The starting design is a nanobody modelled against a YwqK family antitoxin from Streptomyces, with all three of its CDR loops resting on the target. Every structure and binding outcome here comes from prediction, and none has been measured. Residues are numbered sequentially along each chain, not by an antibody scheme.

The target: MRRIDIDDPDVEVDFDHRLLHHGEPFTGEAEEYLAGHRVSLVTYQDGYKNGPFREWFKSGALRAEGTMRMGFVSGEFTRWHENGTLAKKTVNSPDDRTPLAAFEWDEEGRPTRSWERGHAQG

The starting nanobody: EVQLVESGGGVVQPGGSLRLSCAASGFDFDYTDMYWYRQAAGIERELIASIFFFNSRAYVDSVKGRFTISRDNSENTMYLQMNSLRAEDTGLYYCTAPVWKYSGSDYSEIDYWGQGTLVTVSS

Predicted complex (target, then binder):
Amino acid sequence: MRRIDIDDPDVEVDFDHRLLHHGEPFTGEAEEYLAGHRVSLVTYQDGYKNGPFREWFKSGALRAEGTMRMGFVSGEFTRWHENGTLAKKTVNSPDDRTPLAAFEWDEEGRPTRSWERGHAQG
Amino acid sequence: EVQLVESGGGVVQPGGSLRLSCAASGFDFDYTDMYWYRQAAGIERELIASIFFFNSRAYVDSVKGRFTISRDNSENTMYLQMNSLRAEDTGLYYCTAPVWKYSGSDYSEIDYWGQGTLVTVSS
């Protein structure tokens, strides 16, 4: 899988907001660095966000991860406190990004909230 | 506390340009979809531009090619670049964000709105 730096001078965004590399819609991974540390890694298909993504705090700790489907978060979206403990997890509809469930934890790892959409269990 | 504050409106001649800003605070800006609406006198608010999580974008036909929505996550600010302005673009422009909030045992999406910034295109 190809991997490029989002700040590469051959990377640009077209009128339809597709990510292009050397003028072609990009398929692969784009990474972003801040002060020498990678802060994001995002998967593209034909110039659109599609597939896994990850973000990091400036410290290098994992901040977030999930999966994009044609520009929207699909399935699980997990976030962490900077100390490495879970902060939030949402389960999103694969089709319309609507949250189906949400869970939260404090910095000491204690659950603080849980919620599930009130759909019938039928 | 969720806040959205628009700025950058003004008076401009047809064919001119303006850049609107929406300064945001109190929510997870990087992971929240955001929108621009406008309202002309005597008309309902209309959605004109959307910017989604990781910056995919949508526009209504009347502004495609003339307006560009963008955001800067480091400044928690959304923008609307308006080019080739027409008299019909006159109106009050709002930014809005649907933010997921707990309310007791419920988790619901609440729409927050800025105060609006006035754009007048006069010939």

In CDR1, Asp28, Asp30 and Asp33 form salt bridges with the target's Arg79, Arg63 and Arg97, respectively, while Tyr31 hydrogen-bonds to target Glu55. In CDR2, Phe53 and Phe54 cover a patch around target Met68. CDR3 sets Trp100 and Tyr107 against target Pro99. Each variant is compared with its parent, the best design up to that point.

What does R57H do in CDR2? It is predicted to be damaging. Arg57 only grazes target His17, yet with histidine in its place the nanobody has no reliable pose. So faint a contact does not explain the loss, and the starting design remains the parent.

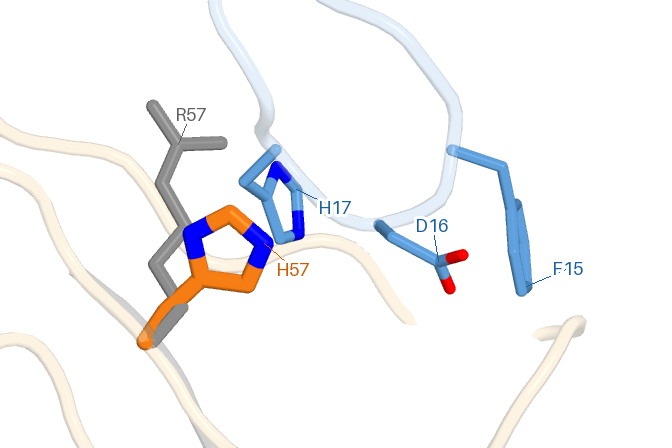
R57H near target Phe15, Asp16 and His17, with the old side chain in gray, the new one in orange and target residues in blue. In every panel, a dashed line is a polar contact in that particular model; some don't hold up in repeat predictions, and the text doesn't count them.

How does F54V fare in the same loop? Predicted affinity falls. Phe54 lies against the target's Lys49, Phe53, Glu55 and Met68 and makes a backbone hydrogen bond to Lys49, whereas the valine variant cannot be placed with confidence. Valine may be too short to span this patch, and the mutation is dropped.

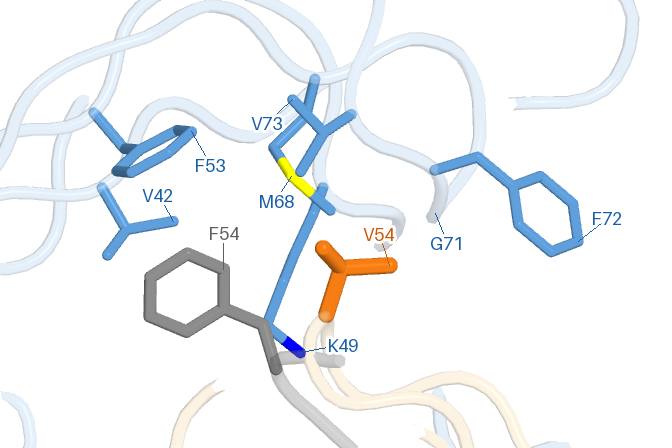
F54V beside target Val42, Lys49, Phe53 and Met68.

What comes of adding a hydroxyl with F52Y? The mutation is predicted to be tolerated, with no clear gain. Phe52 has no consistent partner, while tyrosine meets target Val13 and His17 and hydrogen-bonds to the latter. Other contacts appear too, including binder Leu47 against target Phe15 and a salt bridge from binder Arg57 to target Asp7. Extra contacts do not necessarily make a better design, and the parent stays.

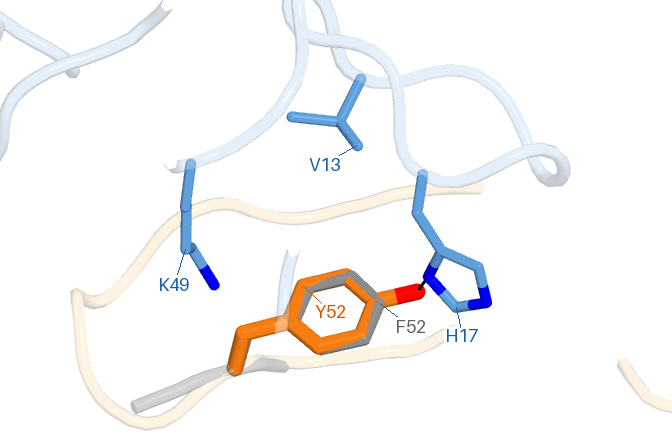
F52Y with target Val13, His17 and Lys49.

And F52I, at the same position? Predicted affinity rises sharply. Isoleucine rests against target His17, where phenylalanine had no steady hold, and the pose shifts. The binder's Ser50 and Ser56 now hydrogen-bond to that histidine, and its framework residue Leu47 meets target Phe15. A compact aliphatic side chain may let CDR2 settle in a way that neither aromatic ring allows. F52I becomes the parent.

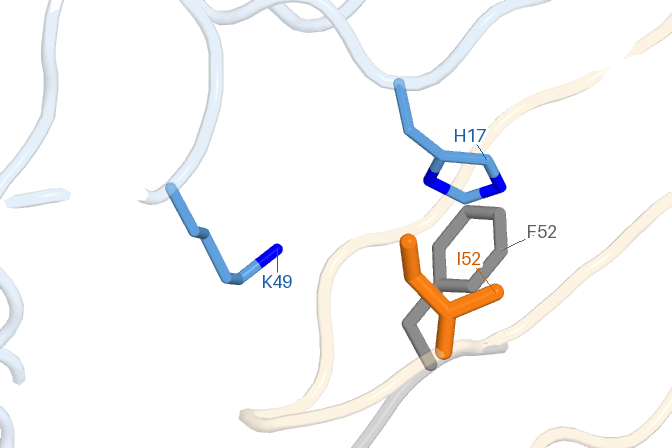
F52I with target His17 and Lys49.

How does this parent respond to R57V? The change is predicted to be severely damaging and is discarded. Arg57 merely brushes target Val13 and His17, but the valine variant has no dependable pose. Taken with R57H, this suggests that arginine's length or charge matters in a way its contacts do not reveal.

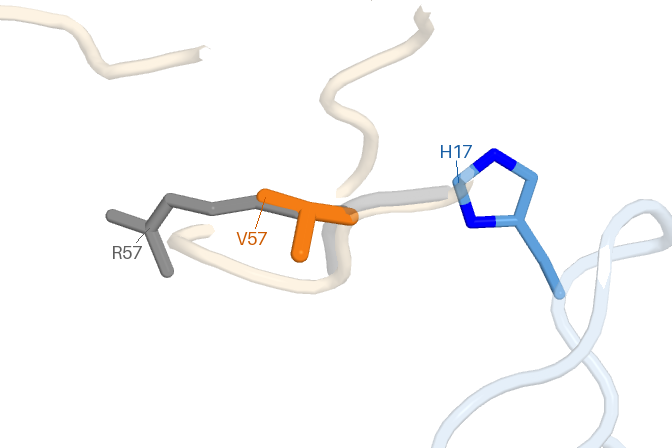
R57V next to target His17.

What about S105T, over in CDR3? Predicted affinity is essentially unchanged. Serine makes glancing contact with target Gly118, and threonine makes no lasting contact at all. The added methyl group seems to have nothing to engage, so Ser105 stays.

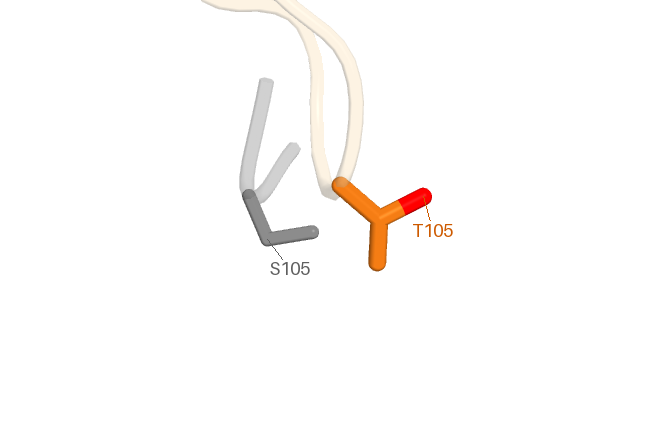
S105T, with no target residue close enough to be drawn.

What happens when W100I replaces a large ring in CDR3? It is predicted to be advantageous. Trp100 lies across target Arg97, Thr98 and Pro99, while isoleucine only skims Pro99. Further along the loop, however, Tyr102 gains contact with target Ala102, and Gly104 gains backbone hydrogen bonds to target Trp115 and Gln121. Removing bulk plausibly lets the rest of the loop sit closer. The parent is now F52I/W100I.

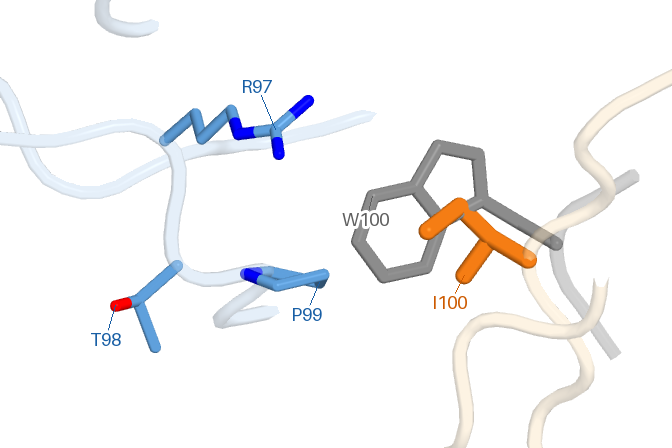
W100I alongside target Arg97, Thr98 and Pro99.

Does removing a hydroxyl with Y59F matter? Predicted affinity holds about level. Either ring sits at the edge of contact with target Phe15, so the hydroxyl appears to contribute little. The parent keeps Tyr59.

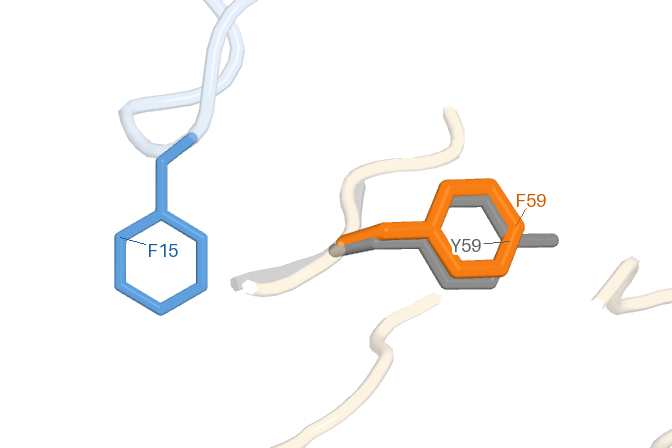
Y59F near target Phe15.

What if Y59R puts a charge there? Predicted affinity falls, and the variant is set aside. A faint contact with target Phe15 gives way to an equally faint one with Val13. Elsewhere, binder Leu47 loses target Phe15, and binder Ser56 and Ala58 lose their hold on target His17, although Tyr31 and Phe54 of the nanobody gain contacts. Since phenylalanine is tolerated, a ring at position 59 may help support its neighbors.

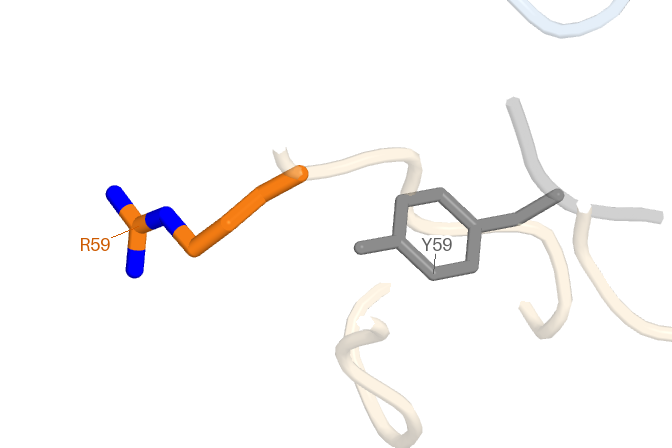
Y59R, with no target residue near enough to be shown.

How does the neighboring A58Y compare? This mutation is predicted to be damaging. Alanine fits against target Phe15 and His17, whereas tyrosine contacts Asp14 and Phe15. Binder Ser56 switches its hydrogen bond from target His17 to Lys49, and binder Leu47 again loses Phe15. The larger side chain probably crowds a snug arrangement, and Ala58 is retained.

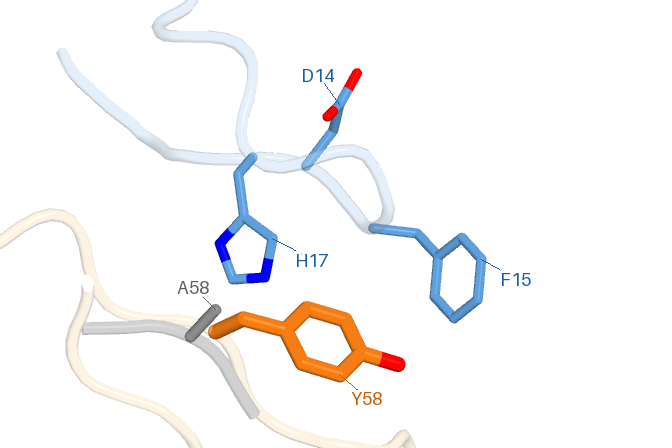
A58Y beside target Asp14, Phe15 and His17.

What is the effect of F54L? Predicted affinity rises. Leucine touches the same target residues as phenylalanine does in this parent: Val42, Lys49, Phe53 and Glu55. Elsewhere, binder Tyr107 loses target Thr98, so the contacts offer no obvious reason for the gain. Leucine may fit more comfortably than a rigid ring while keeping reach that valine lacks, though valine was tried in a different parent. F52I/F54L/W100I is carried forward.

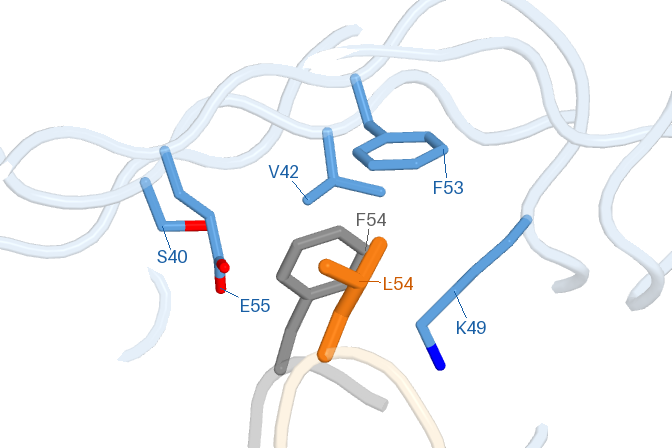
F54L among target Ser40, Val42, Lys49, Phe53 and Glu55.

Where does Y31E in CDR1 leave the design? Its predicted affinity falls. Tyr31 hydrogen-bonds to target Glu55 and Arg63 and lies against Glu55, Phe77 and Arg79. Glutamate keeps contact with Phe77 and forms salt bridges with target Arg79 and Lys88, but gives up those hydrogen bonds. Binder Asp28 also cedes its Arg79 bridge to Asp30 and ends up near the like-charged target Glu104. The new charge pairs apparently cannot replace the ring and its hydroxyl, so Tyr31 stays.

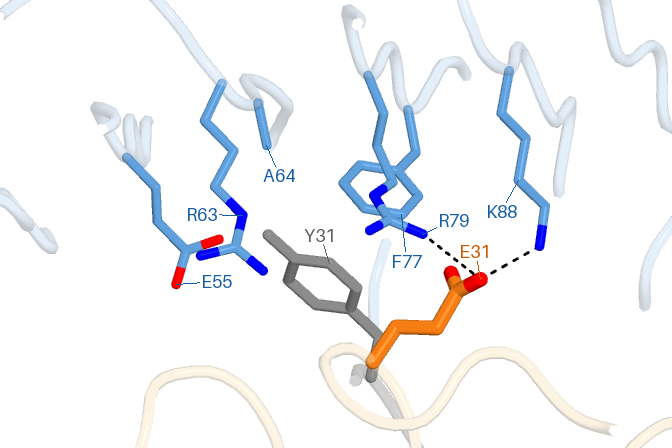
Y31E with target Glu55, Arg63, Phe77, Arg79 and Lys88.

What follows when D106Q removes a charge from CDR3? The swap is predicted to be tolerated, without improving on the parent. Glutamine loses aspartate's salt bridge to target Arg117 but keeps the backbone hydrogen bond to Trp115. Binder Gly104 loses its bond to target Gln121, while binder Lys64 gains one to the backbone of target Val13. The salt bridge seems dispensable, or its loss is offset. The parent is unchanged.

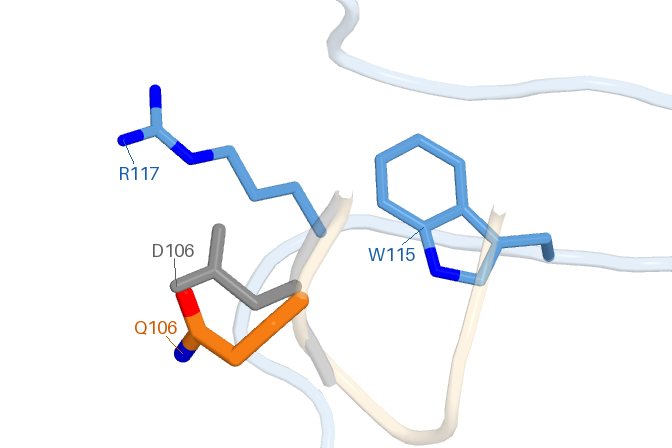
D106Q next to target Trp115 and Arg117.

How does S50I play out in CDR2? Predicted affinity falls steeply. Serine hydrogen-bonds to target His17, which isoleucine's side chain cannot do, and the new residue leans on target Phe15 instead. Binder Ala58 loses His17 too, and a new contact between binder Tyr102 and target Arg113 does not compensate. A small polar group appears important here, and Ser50 is kept.

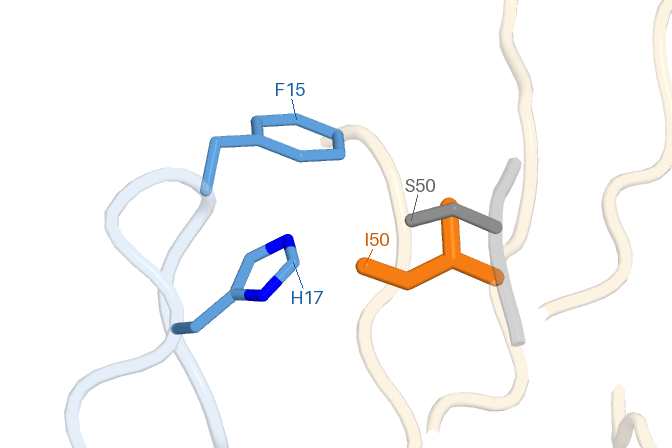
S50I with target Phe15 and His17.

What does N55M change? It is predicted to be damaging and is not carried forward. Asn55 lightly touches target Glu55, while methionine finds no stable partner. Binder Leu54 gains target Met68, but binder Tyr31 no longer lies against Glu55. The longer, nonpolar side chain may disturb that neighboring contact while adding none of its own.

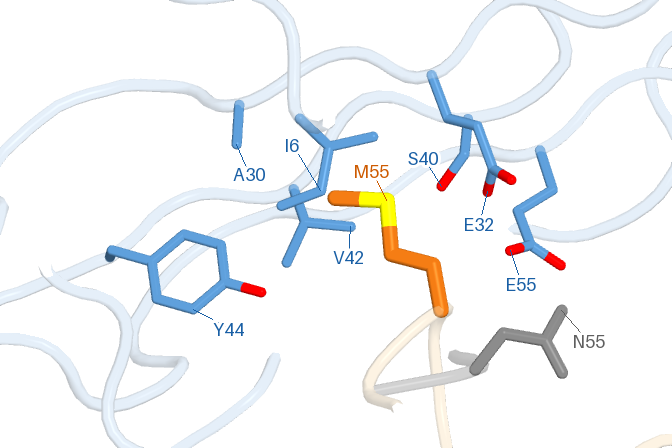
N55M near target Glu32, Ser40, Val42, Tyr44 and Glu55.

The best design overall is F52I/F54L/W100I, with a confidently modelled interface and predicted affinity far above that of the start.

Its sequence: EVQLVESGGGVVQPGGSLRLSCAASGFDFDYTDMYWYRQAAGIERELIASIIFLNSRAYVDSVKGRFTISRDNSENTMYLQMNSLRAEDTGLYYCTAPVIKYSGSDYSEIDYWGQGTLVTVSS

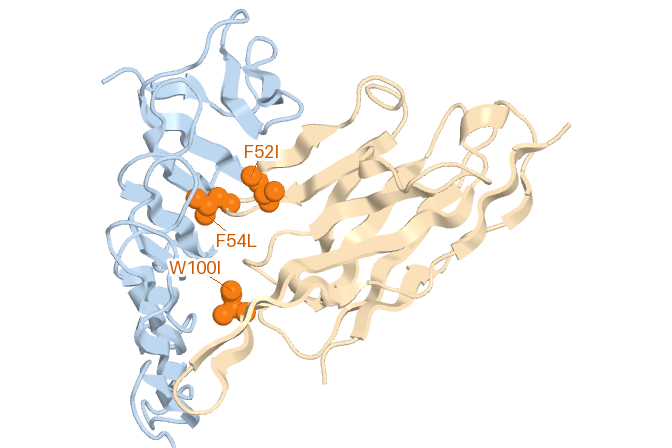
The final complex, with the target in pale blue, the nanobody in pale orange and the side chains that differ from the start as orange spheres.

What does this target want from a binder? The predictions favor a close fit around its Phe15 and His17: a small hydrogen-bonding serine at binder position 50, isoleucine rather than an aromatic ring at 52, and a small alanine at 58, backed by framework Leu47 and Val60. They also favor arginine at 57, a ring at 59 and asparagine over methionine at 55, even though these side chains make little direct contact. On the patch formed by target Val42, Lys49, Phe53 and Glu55, leucine is the preferred residue among those tried at binder position 54.

In CDR1, the predictions favor Tyr31 for its combination of packing and hydrogen bonding, with nearby aspartates facing target Arg63, Arg79 and Lys88. In CDR3, they favor isoleucine over tryptophan at 100, with backbone hydrogen bonds linking the loop to target Trp115 and some freedom of side chain at 105 and 106. The changes to avoid are added bulk at 50 or 58, a side chain as short as valine at 54, a charge in place of the ring at 31 or 59, and replacing Arg57 just because it looks idle.